The target is a DUF4351 domain-containing protein from Eubacteriales.

Target sequence: MQSPIYQEWVKEERAEAEEKGRVEGRVETKQEDICKFLARRFGIDSAETQEKVQQLTNLEILDNVLTELFVANSLEEAQHVIKEGLNKYLQ

Starting nanobody, numbered sequentially along the chain: QVQLQESGGGLVQAGGSLRLSCAASGNTDGIFYMGWYRQAPGKERELVAGILDGGSALYADSVKGRFTISRDNAKNTVYLQMNSLKPEDTAVYYCAVRVPDPSGGGGSKEYWGQGTQVTVSS

Predicted starting complex, target first:
Amino acid sequence: MQSPIYQEWVKEERAEAEEKGRVEGRVETKQEDICKFLARRFGIDSAETQEKVQQLTNLEILDNVLTELFVANSLEEAQHVIKEGLNKYLQ
Amino acid sequence: QVQLQESGGGLVQAGGSLRLSCAASGNTDGIFYMGWYRQAPGKERELVAGILDGGSALYADSVKGRFTISRDNAKNTVYLQMNSLKPEDTAVYYCAVRVPDPSGGGGSKEYWGQGTQVTVSS
């Protein structure tokens, strides 16, 4: 029979893993939406751009990038939005 | 080639709710973005909420927690549920959609509705 301390530890670790998986799924969905939007709205469909977007793993940064992409009016503005998002993430 | 029919606007007391609808018809294949914008008298048009065909939605800070955007892909219809309305939400609300530009060149075409008035009295 496992000790009560071990059972508490396993329960806590499982809860952390479930939350981490939920957040990662939301990140992946937003990354995919950003890449699709770039391709459809601006014609940006390069592996380099996809790799840049995949580096953004913070939900707040992804939301801000998507918001700015919604209002961007040119390919140059869209590329600048991605670059600014990366600068914030890597700092 | 895309026609937008907006409905659901009107006059409501502060604290009340409205639900806007925007149905797209015509060449609706490829709609990848649907959104709501608003323009109050003397102000510039601003994004209220948008939703992508993958399901990602986003909201202006001023409406977060009060407004919900959703879409019915089978009907090509976007909805904006507006709760806890405030007098500063008074504006003409416009629906917009984007489709890929068939001419190429990496752009898209944007179509707009004629707008629906929302008036929130105190």
């Amino acid at each position: 029979m496992q000790s009560p301390i071990y059972q508490e530890w396993v329960k806590e670790e499982r809860a952390e893993a479930e939350e981490k998986g939920r957040v990662e799924g939301r990140v992946e969905t937003k990354q995919e939406d950003i890449c699709k939007f770039l391709a459809r709205r601006f014609g940006i469909d390069s592996a380099e751009t996809q790799e840049k977007v995949q580096q953004l793993t913070n939900l707040e940064i992804l939301d801000n990038v998507l918001t700015e992409l919604f209002v961007a009016n040119s390919l140059e503005e869209a590329q600048h939005v991605i670059k600014e998002g990366l600068n914030k993430y890597l700092q | 080639q895309v026609q937008l029919q907006e409905s659901g606007g009107g006059l409501v007391q502060a604290g009340g709710s409205l639900r806007l609808s925007c149905a797209a018809s015509g060449n609706t294949d490829g709609i990848f973005y649907m959104g709501w914008y608003r323009q109050a008298p003397g102000k510039e048009r601003e994004l209220v909420a948008g939703i992508l065909d993958g399901g990602s939605a986003l909201y202006a800070d001023s409406v977060k927690g009060r407004f919900t955007i959703s879409r019915d892909n089978a009907k090509n219809t976007v909805y904006l549920q507006m709760n806890s309305l405030k007098p500063e939400d008074t504006a003409v609300y416009y629906c917009a959609v984007r489709v890929p530009d068939p001419s190429g060149g990496g752009g898209s075409k944007e179509y707009w509705g004629q707008g629906t008035q929302v008036t929130v009295s105190s």

Every structure and binding change here came from a prediction model's assessment of the interface, not from measurement.

The first step was G55→L/S56→L, in the binder's CDR2. G55 only grazed the target's D33, while S56 lay against it and hydrogen-bonded to it through both backbone and side chain. The pair was predicted to be harmful, so the starting design remained the template. The model could not place the variant reliably. Leucine has no hydroxyl to offer a carboxylate, and the added bulk may also have crowded the loop.

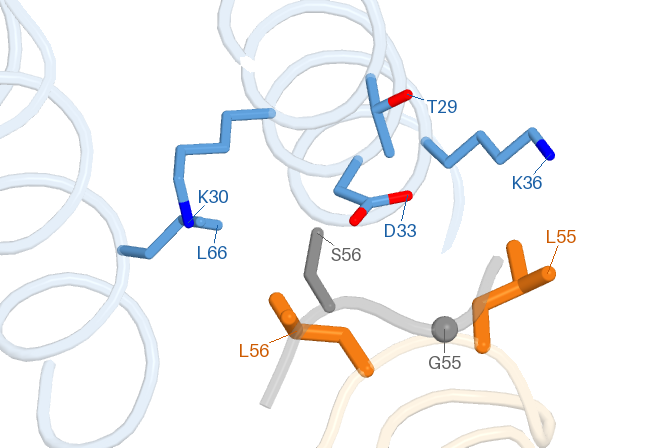
G55→L/S56→L near the target's T29, K30, D33, K36 and L66, with old side chains in gray, new ones in orange and target residues in blue. Only one of the repeated predictions is pictured each time, with dashes for its possible hydrogen bonds; some don't hold up in repeat predictions, and the text doesn't count them.

Next came F32→Y/L52→K. The binder's F32, in CDR1, rested on the target's F37, R40 and R41, and L52, in CDR2, on the target's D33, F37, L66 and F70. Predicted binding was weaker, with no dependable pose. Burying a charged lysine in a mostly hydrophobic patch was a plausible cause, though this step could not separate the edits.

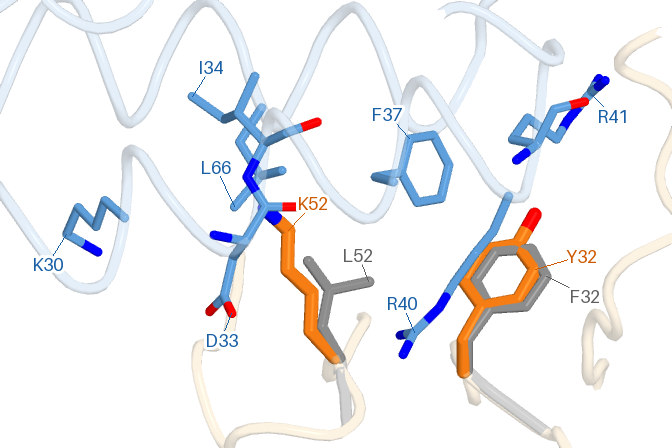
F32→Y/L52→K laid onto the template's pose, with the target's D33, F37, R40, R41 and L66.

G54→D/G107→L replaced two binder glycines at the rim. G54 brushed the target's T29 and D33, and G107, in CDR3, its R40 and R41. The calculation disfavored the pair and left its placement uncertain. An aspartate could have been repelled by the target's D33, and either loop may have needed glycine's flexibility.

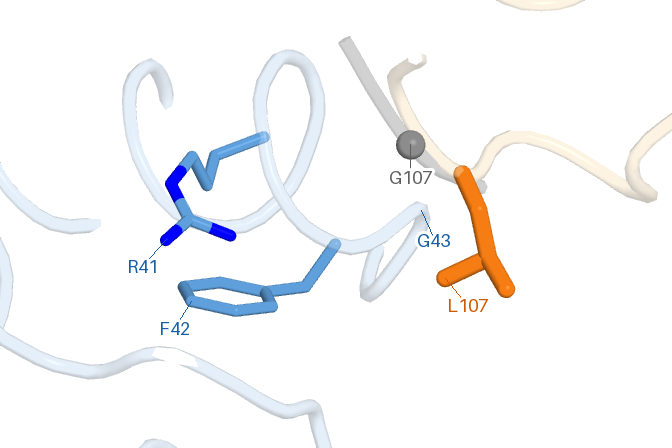
G107→L beside the target's R41, F42 and G43.

In Y33→K/G50→R, the binder's Y33 had been lying against the target's F37 and F70, with G50 just reaching F70. Predicted binding weakened, and no clear pose emerged. Both edits brought positive charge toward aromatic side chains, and any attraction to the rings probably failed to repay the cost of shedding water.

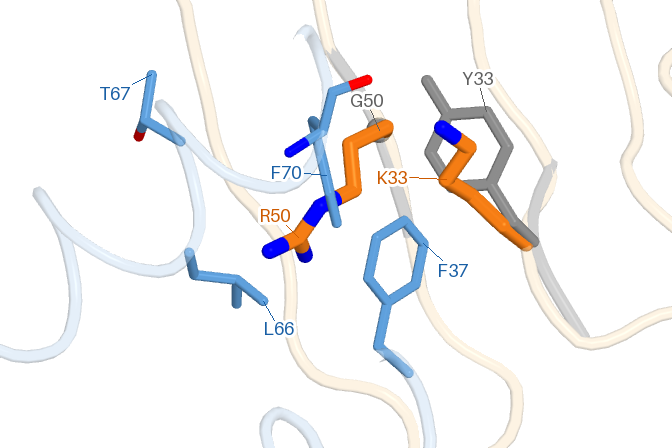
Y33→K/G50→R laid onto the template's pose, with the target's F37, L66, T67 and F70.

G54→N/S56→K changed the binder glycine near the target's T29 and D33, and the serine bonded to D33. This step was predicted to be harmful, and the binder's position became uncertain. Lysine facing aspartate looks attractive on paper, but a long, mobile chain may be a poor substitute for a short, well-placed hydroxyl.

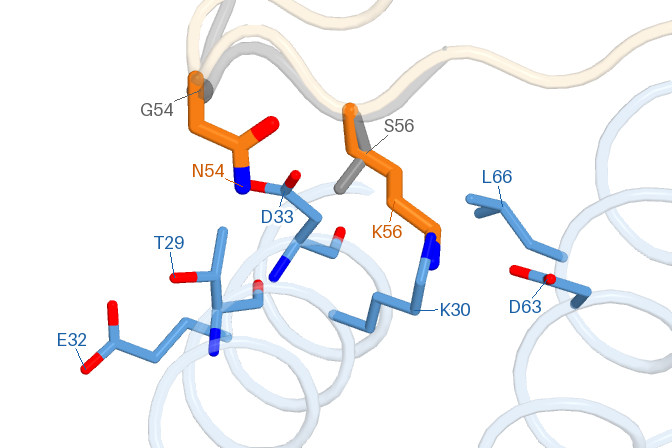
G54→N/S56→K laid onto the template's pose, near the target's T29, K30, E32 and D33.

The following step was Y33→M/R98→M. The binder's Y33 touched the target's F37 and F70, while R98, in CDR3, pressed against the target's R41, positive charge beside positive charge. The calculation favored the pair, and it became the template.

M33 kept only the contact with the target's F70, but M98 lay against both F37 and R41, and the binder's E110 gained a salt bridge to R41. Relief of the repulsion was the likeliest explanation, since methionine offers a long, flexible side chain without arginine's charge. Neither edit was tested alone.

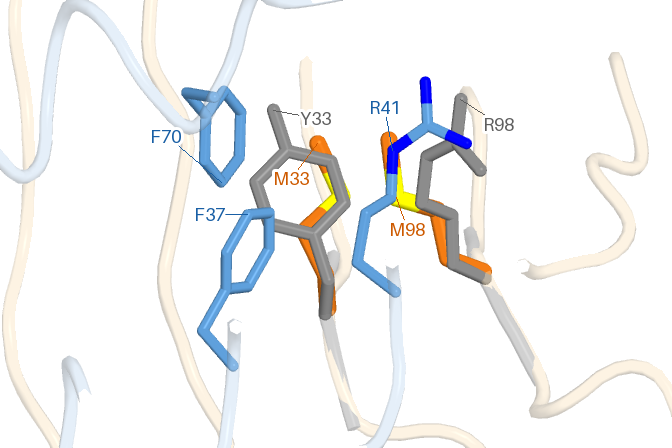
Y33→M/R98→M with the target's F37, R41 and F70.

On this template, M33→I/G50→R altered two binder residues facing the target's F70, the methionine in full contact and the glycine only marginally. Predicted binding was much weaker, and the model settled on no pose. As in the earlier arginine variant, there may have been too little room at position 50, though isoleucine's branching could also have interfered.

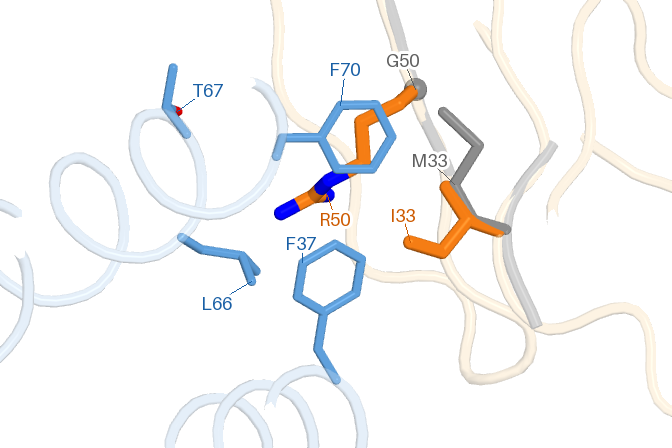
M33→I/G50→R laid onto the template's pose, with the target's F37, L66, T67 and F70.

Then came L52→I/G105→W. The binder's L52 now sat on the target's F37, L66 and F70, and G105, in CDR3, had no consistent partner. The edits were disfavored by the calculation. I52 kept those contacts and added the target's D33, while W105 found nothing stable to touch. The contacts did not explain the loss.

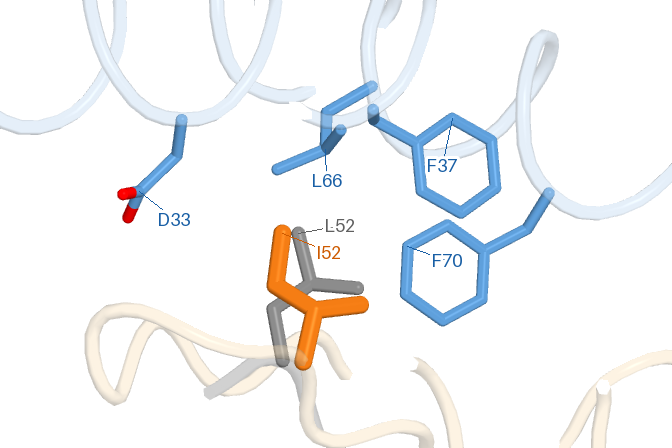
L52→I among the target's D33, F37, L66 and F70.

F32→S/M33→V shrank neighboring CDR1 residues, of which F32 covered the target's F37, R40 and R41, and M33 its F70. The change was predicted to be very harmful, and it left no trustworthy pose. Such short side chains probably could not span the exposed hydrophobic surface.

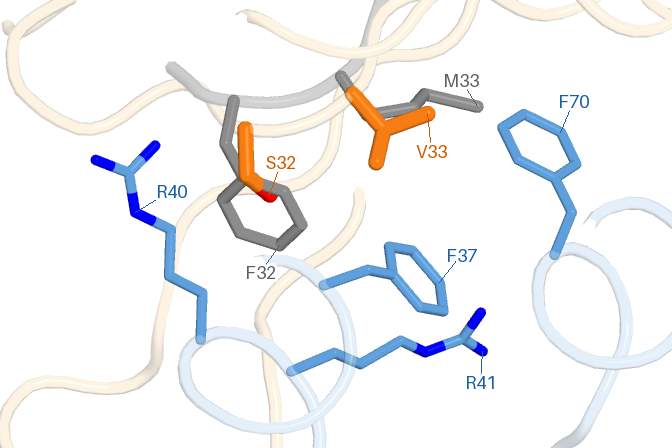
F32→S/M33→V with the target's F37, R40, R41 and F70.

S56→A/M98→L removed the binder's hydroxyl bonded to the target's D33 and exchanged the methionine lying on the target's F37 and R41. Predicted binding fell, again without a reliable pose. Alanine adds neither bulk nor charge, so the missing hydrogen bond was a reasonable suspect, although the leucine could have contributed.

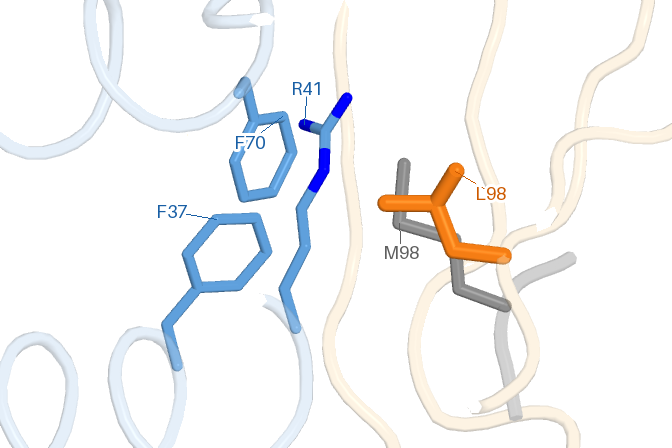
M98→L beside the target's F37, R41 and F70.

M33→Y/L58→G restored the original tyrosine where methionine touched the target's F70, and removed a CDR2 side chain that lay across the target's L66, T67 and F70. Predicted binding was much stronger, and this variant became the template, with M98 retained.

Y33 again reached both F37 and F70 of the target. G58 only skimmed the leucine's former partners, but the neighboring Y59 gained a backbone hydrogen bond to the target's T67. Removing the leucine may have let the binder's strand settle closer, showing how a side chain can make contacts and still be in the way. The restored ring may have shared in the gain.

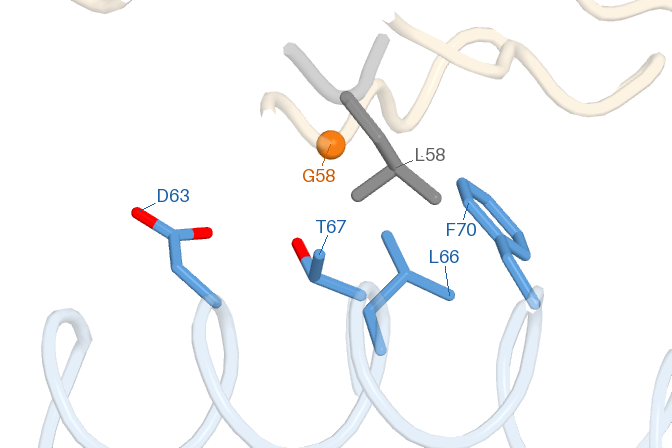
L58→G facing the target's D63, L66, T67 and F70.

F32→W/L52→N followed. The binder's F32 still lay on the target's F37, R40 and R41, and L52 on its D33, F37 and F70. The calculation strongly disfavored this step and produced no convincing pose. Asparagine probably suited the target's phenylalanines poorly, and tryptophan may have been too large for its site.

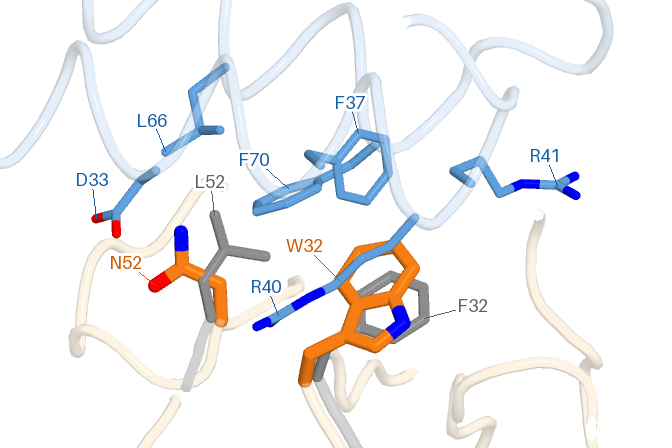
F32→W/L52→N with the target's D33, F37, R40, R41 and F70.

F32→L/G55→R replaced that same binder ring, along with the glycine at the edge of the target's D33. Predicted binding dropped sharply. L32 held only the target's R40, and R55 scarcely reached its T29 and D33. The binder's L47 picked up the target's T67, but Y59 lost its hydrogen bond there. Leucine apparently could not match a flat ring in covering the target's F37 and arginines together.

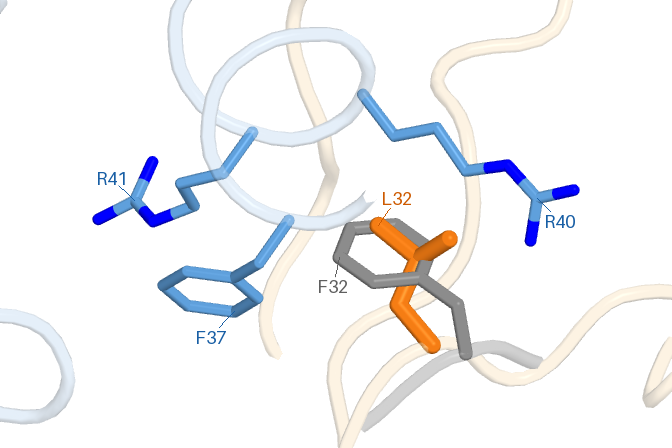
F32→L against the target's F37, R40 and R41.

G54→H/G55→R changed adjacent binder glycines, both lightly touching the target's D33 and G54 also its T29. The pair was predicted to be harmful. H54 had no lasting contact, while R55 formed salt bridges with the target's E32 and D33, close to the like-charged K36. In the binder's framework, Y37 hydrogen-bonded to the backbone of the target's F70, and L47 met its T67. Yet the Y59 bond disappeared, suggesting that the new contacts came with a less favorable seating.

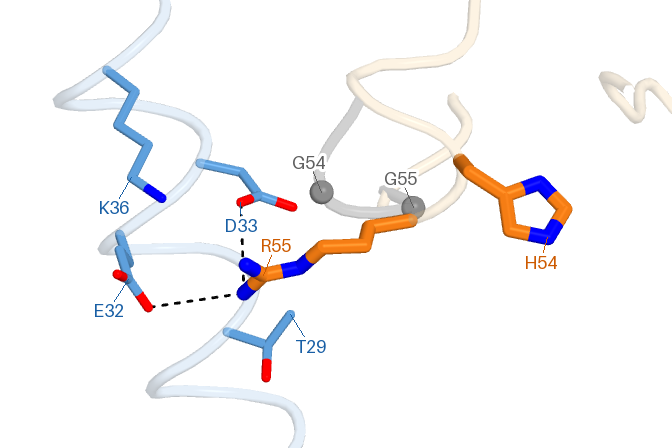
G54→H/G55→R near the target's T29, E32, D33 and K36.

L52→R/D53→E involved the binder's leucine on the target's D33, F37 and F70, and the aspartate that formed a salt bridge with its R40. Predicted binding was far weaker, and the pose could not be resolved. Arginine put charge into the hydrophobic patch, while glutamate, though still negative, may have been too long for the original pairing.

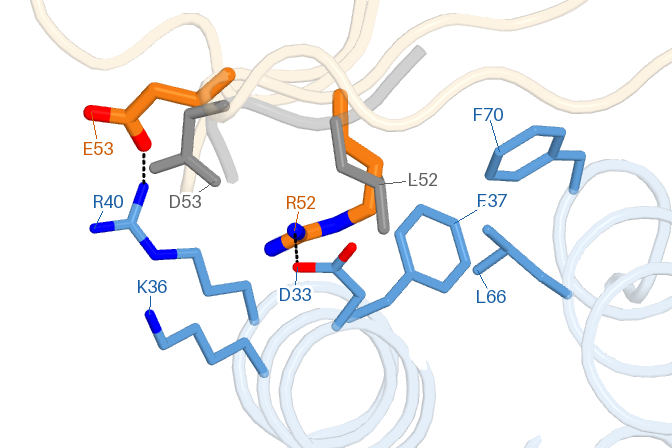
L52→R/D53→E with the target's D33, K36, F37, R40 and F70.

F32→Y/M98→L combined two edits seen earlier with other partners. Both of the old binder residues touched the target's F37 and R41, and F32 also its R40. The step was predicted to be harmless but no improvement, so the template stayed.

Y32 kept the target's F37 and R40, and L98 kept F37. The binder's S108 traded packing on R41 for a hydrogen bond to the backbone of R40, and E110 lost its salt bridge. This tolerance suggested that L52→K and S56→A had caused the earlier losses, although the templates differed.

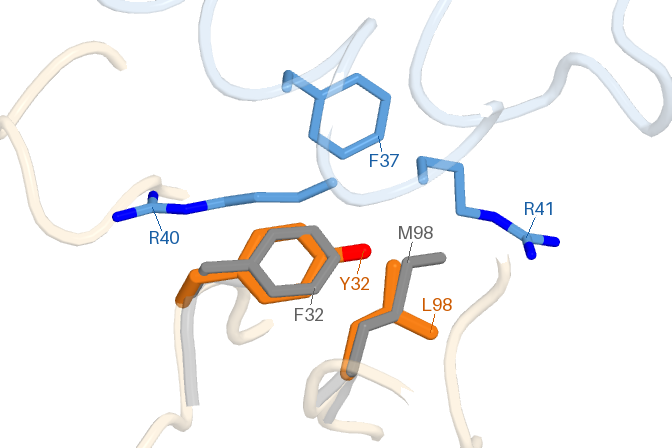
F32→Y/M98→L with the target's F37, R40 and R41.

In G55→R/Y59→L, the binder's glycine was barely in reach of the target's D33, and the tyrosine made the backbone hydrogen bond to its T67. The calculation disfavored the result. R55 and L59 only brushed those partners, while the binder's Y37 again bonded to the target's F70 backbone and L47 touched T67. Every variant with R55 lacked the bond from position 59, hinting that the arginine shifted the binder. The drop was smaller here than with L32, which further implicated the loss of that ring.

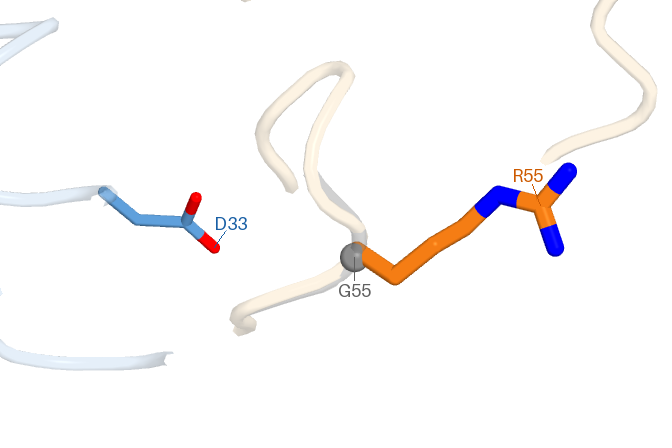
G55→R beside the target's D33.

F32→Y/Y33→N changed both CDR1 rings, F32 on the target's F37, R40 and R41, and Y33 on its F37 and F70. Predicted binding was essentially unchanged, and the template was kept. Y32 touched the target's F37 and R40, the binder's S108 again moved from R41 to the R40 backbone, and N33 still met both phenylalanines. A ring at position 33 therefore seemed dispensable in this setting.

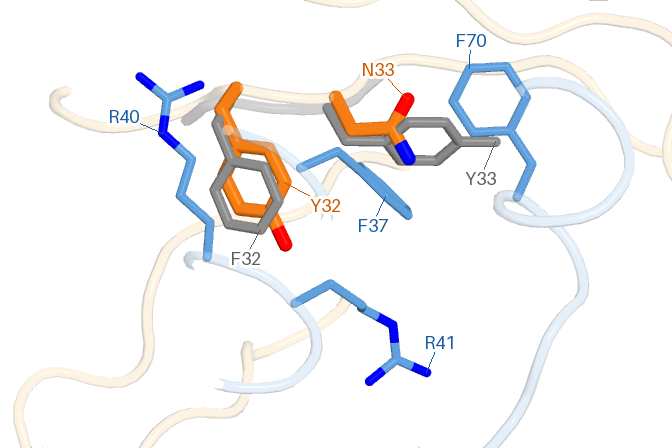
F32→Y/Y33→N with the target's F37, R40, R41 and F70.

The best design overall came from the M33→Y/L58→G step and differed from the start only by L58→G/R98→M. Its interface was modelled with confidence, and its predicted binding was much stronger than the starting nanobody's.

Final sequence: QVQLQESGGGLVQAGGSLRLSCAASGNTDGIFYMGWYRQAPGKERELVAGILDGGSAGYADSVKGRFTISRDNAKNTVYLQMNSLKPEDTAVYYCAVMVPDPSGGGGSKEYWGQGTQVTVSS

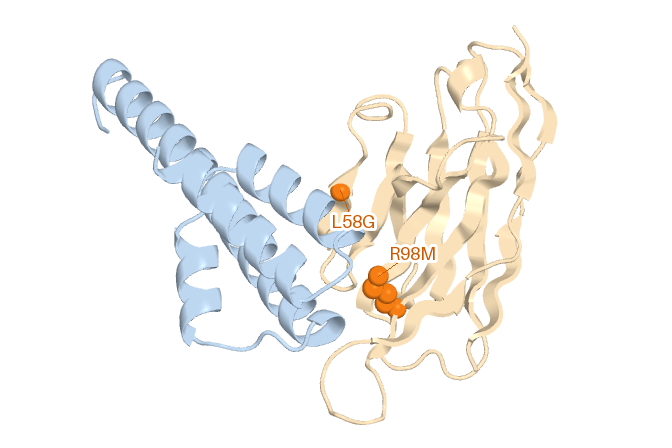
The final complex, with the target in pale blue, the binder in pale orange and side chains that differ from the start as orange spheres.

For this target, the predictions favored covering the helical surface around F37 and F70 with uncharged, largely hydrophobic side chains. On the binder, that meant phenylalanine or tyrosine at 32, leucine at 52, and the framework's L47 against the target's F70 and V71. Tyrosine served at binder position 33, with asparagine tolerated alongside Y32. Near the target's R41, the preferred residue at binder position 98 was neutral, methionine or possibly leucine.

Around that core, the favored design paired the binder's S56 with the target's D33, D53 with R40, and S108 and E110 with R41. Glycine at binder position 58 appeared to make room for the Y59 backbone to bond to the target's T67.

The calculations argued against positive charge at binder positions 33, 50, 52 and 98, against losing the ring at 32 or the serine at 56, and against enlarging the glycines at 54 and 55. Because the edits came in pairs, each of these single-position preferences remains an inference.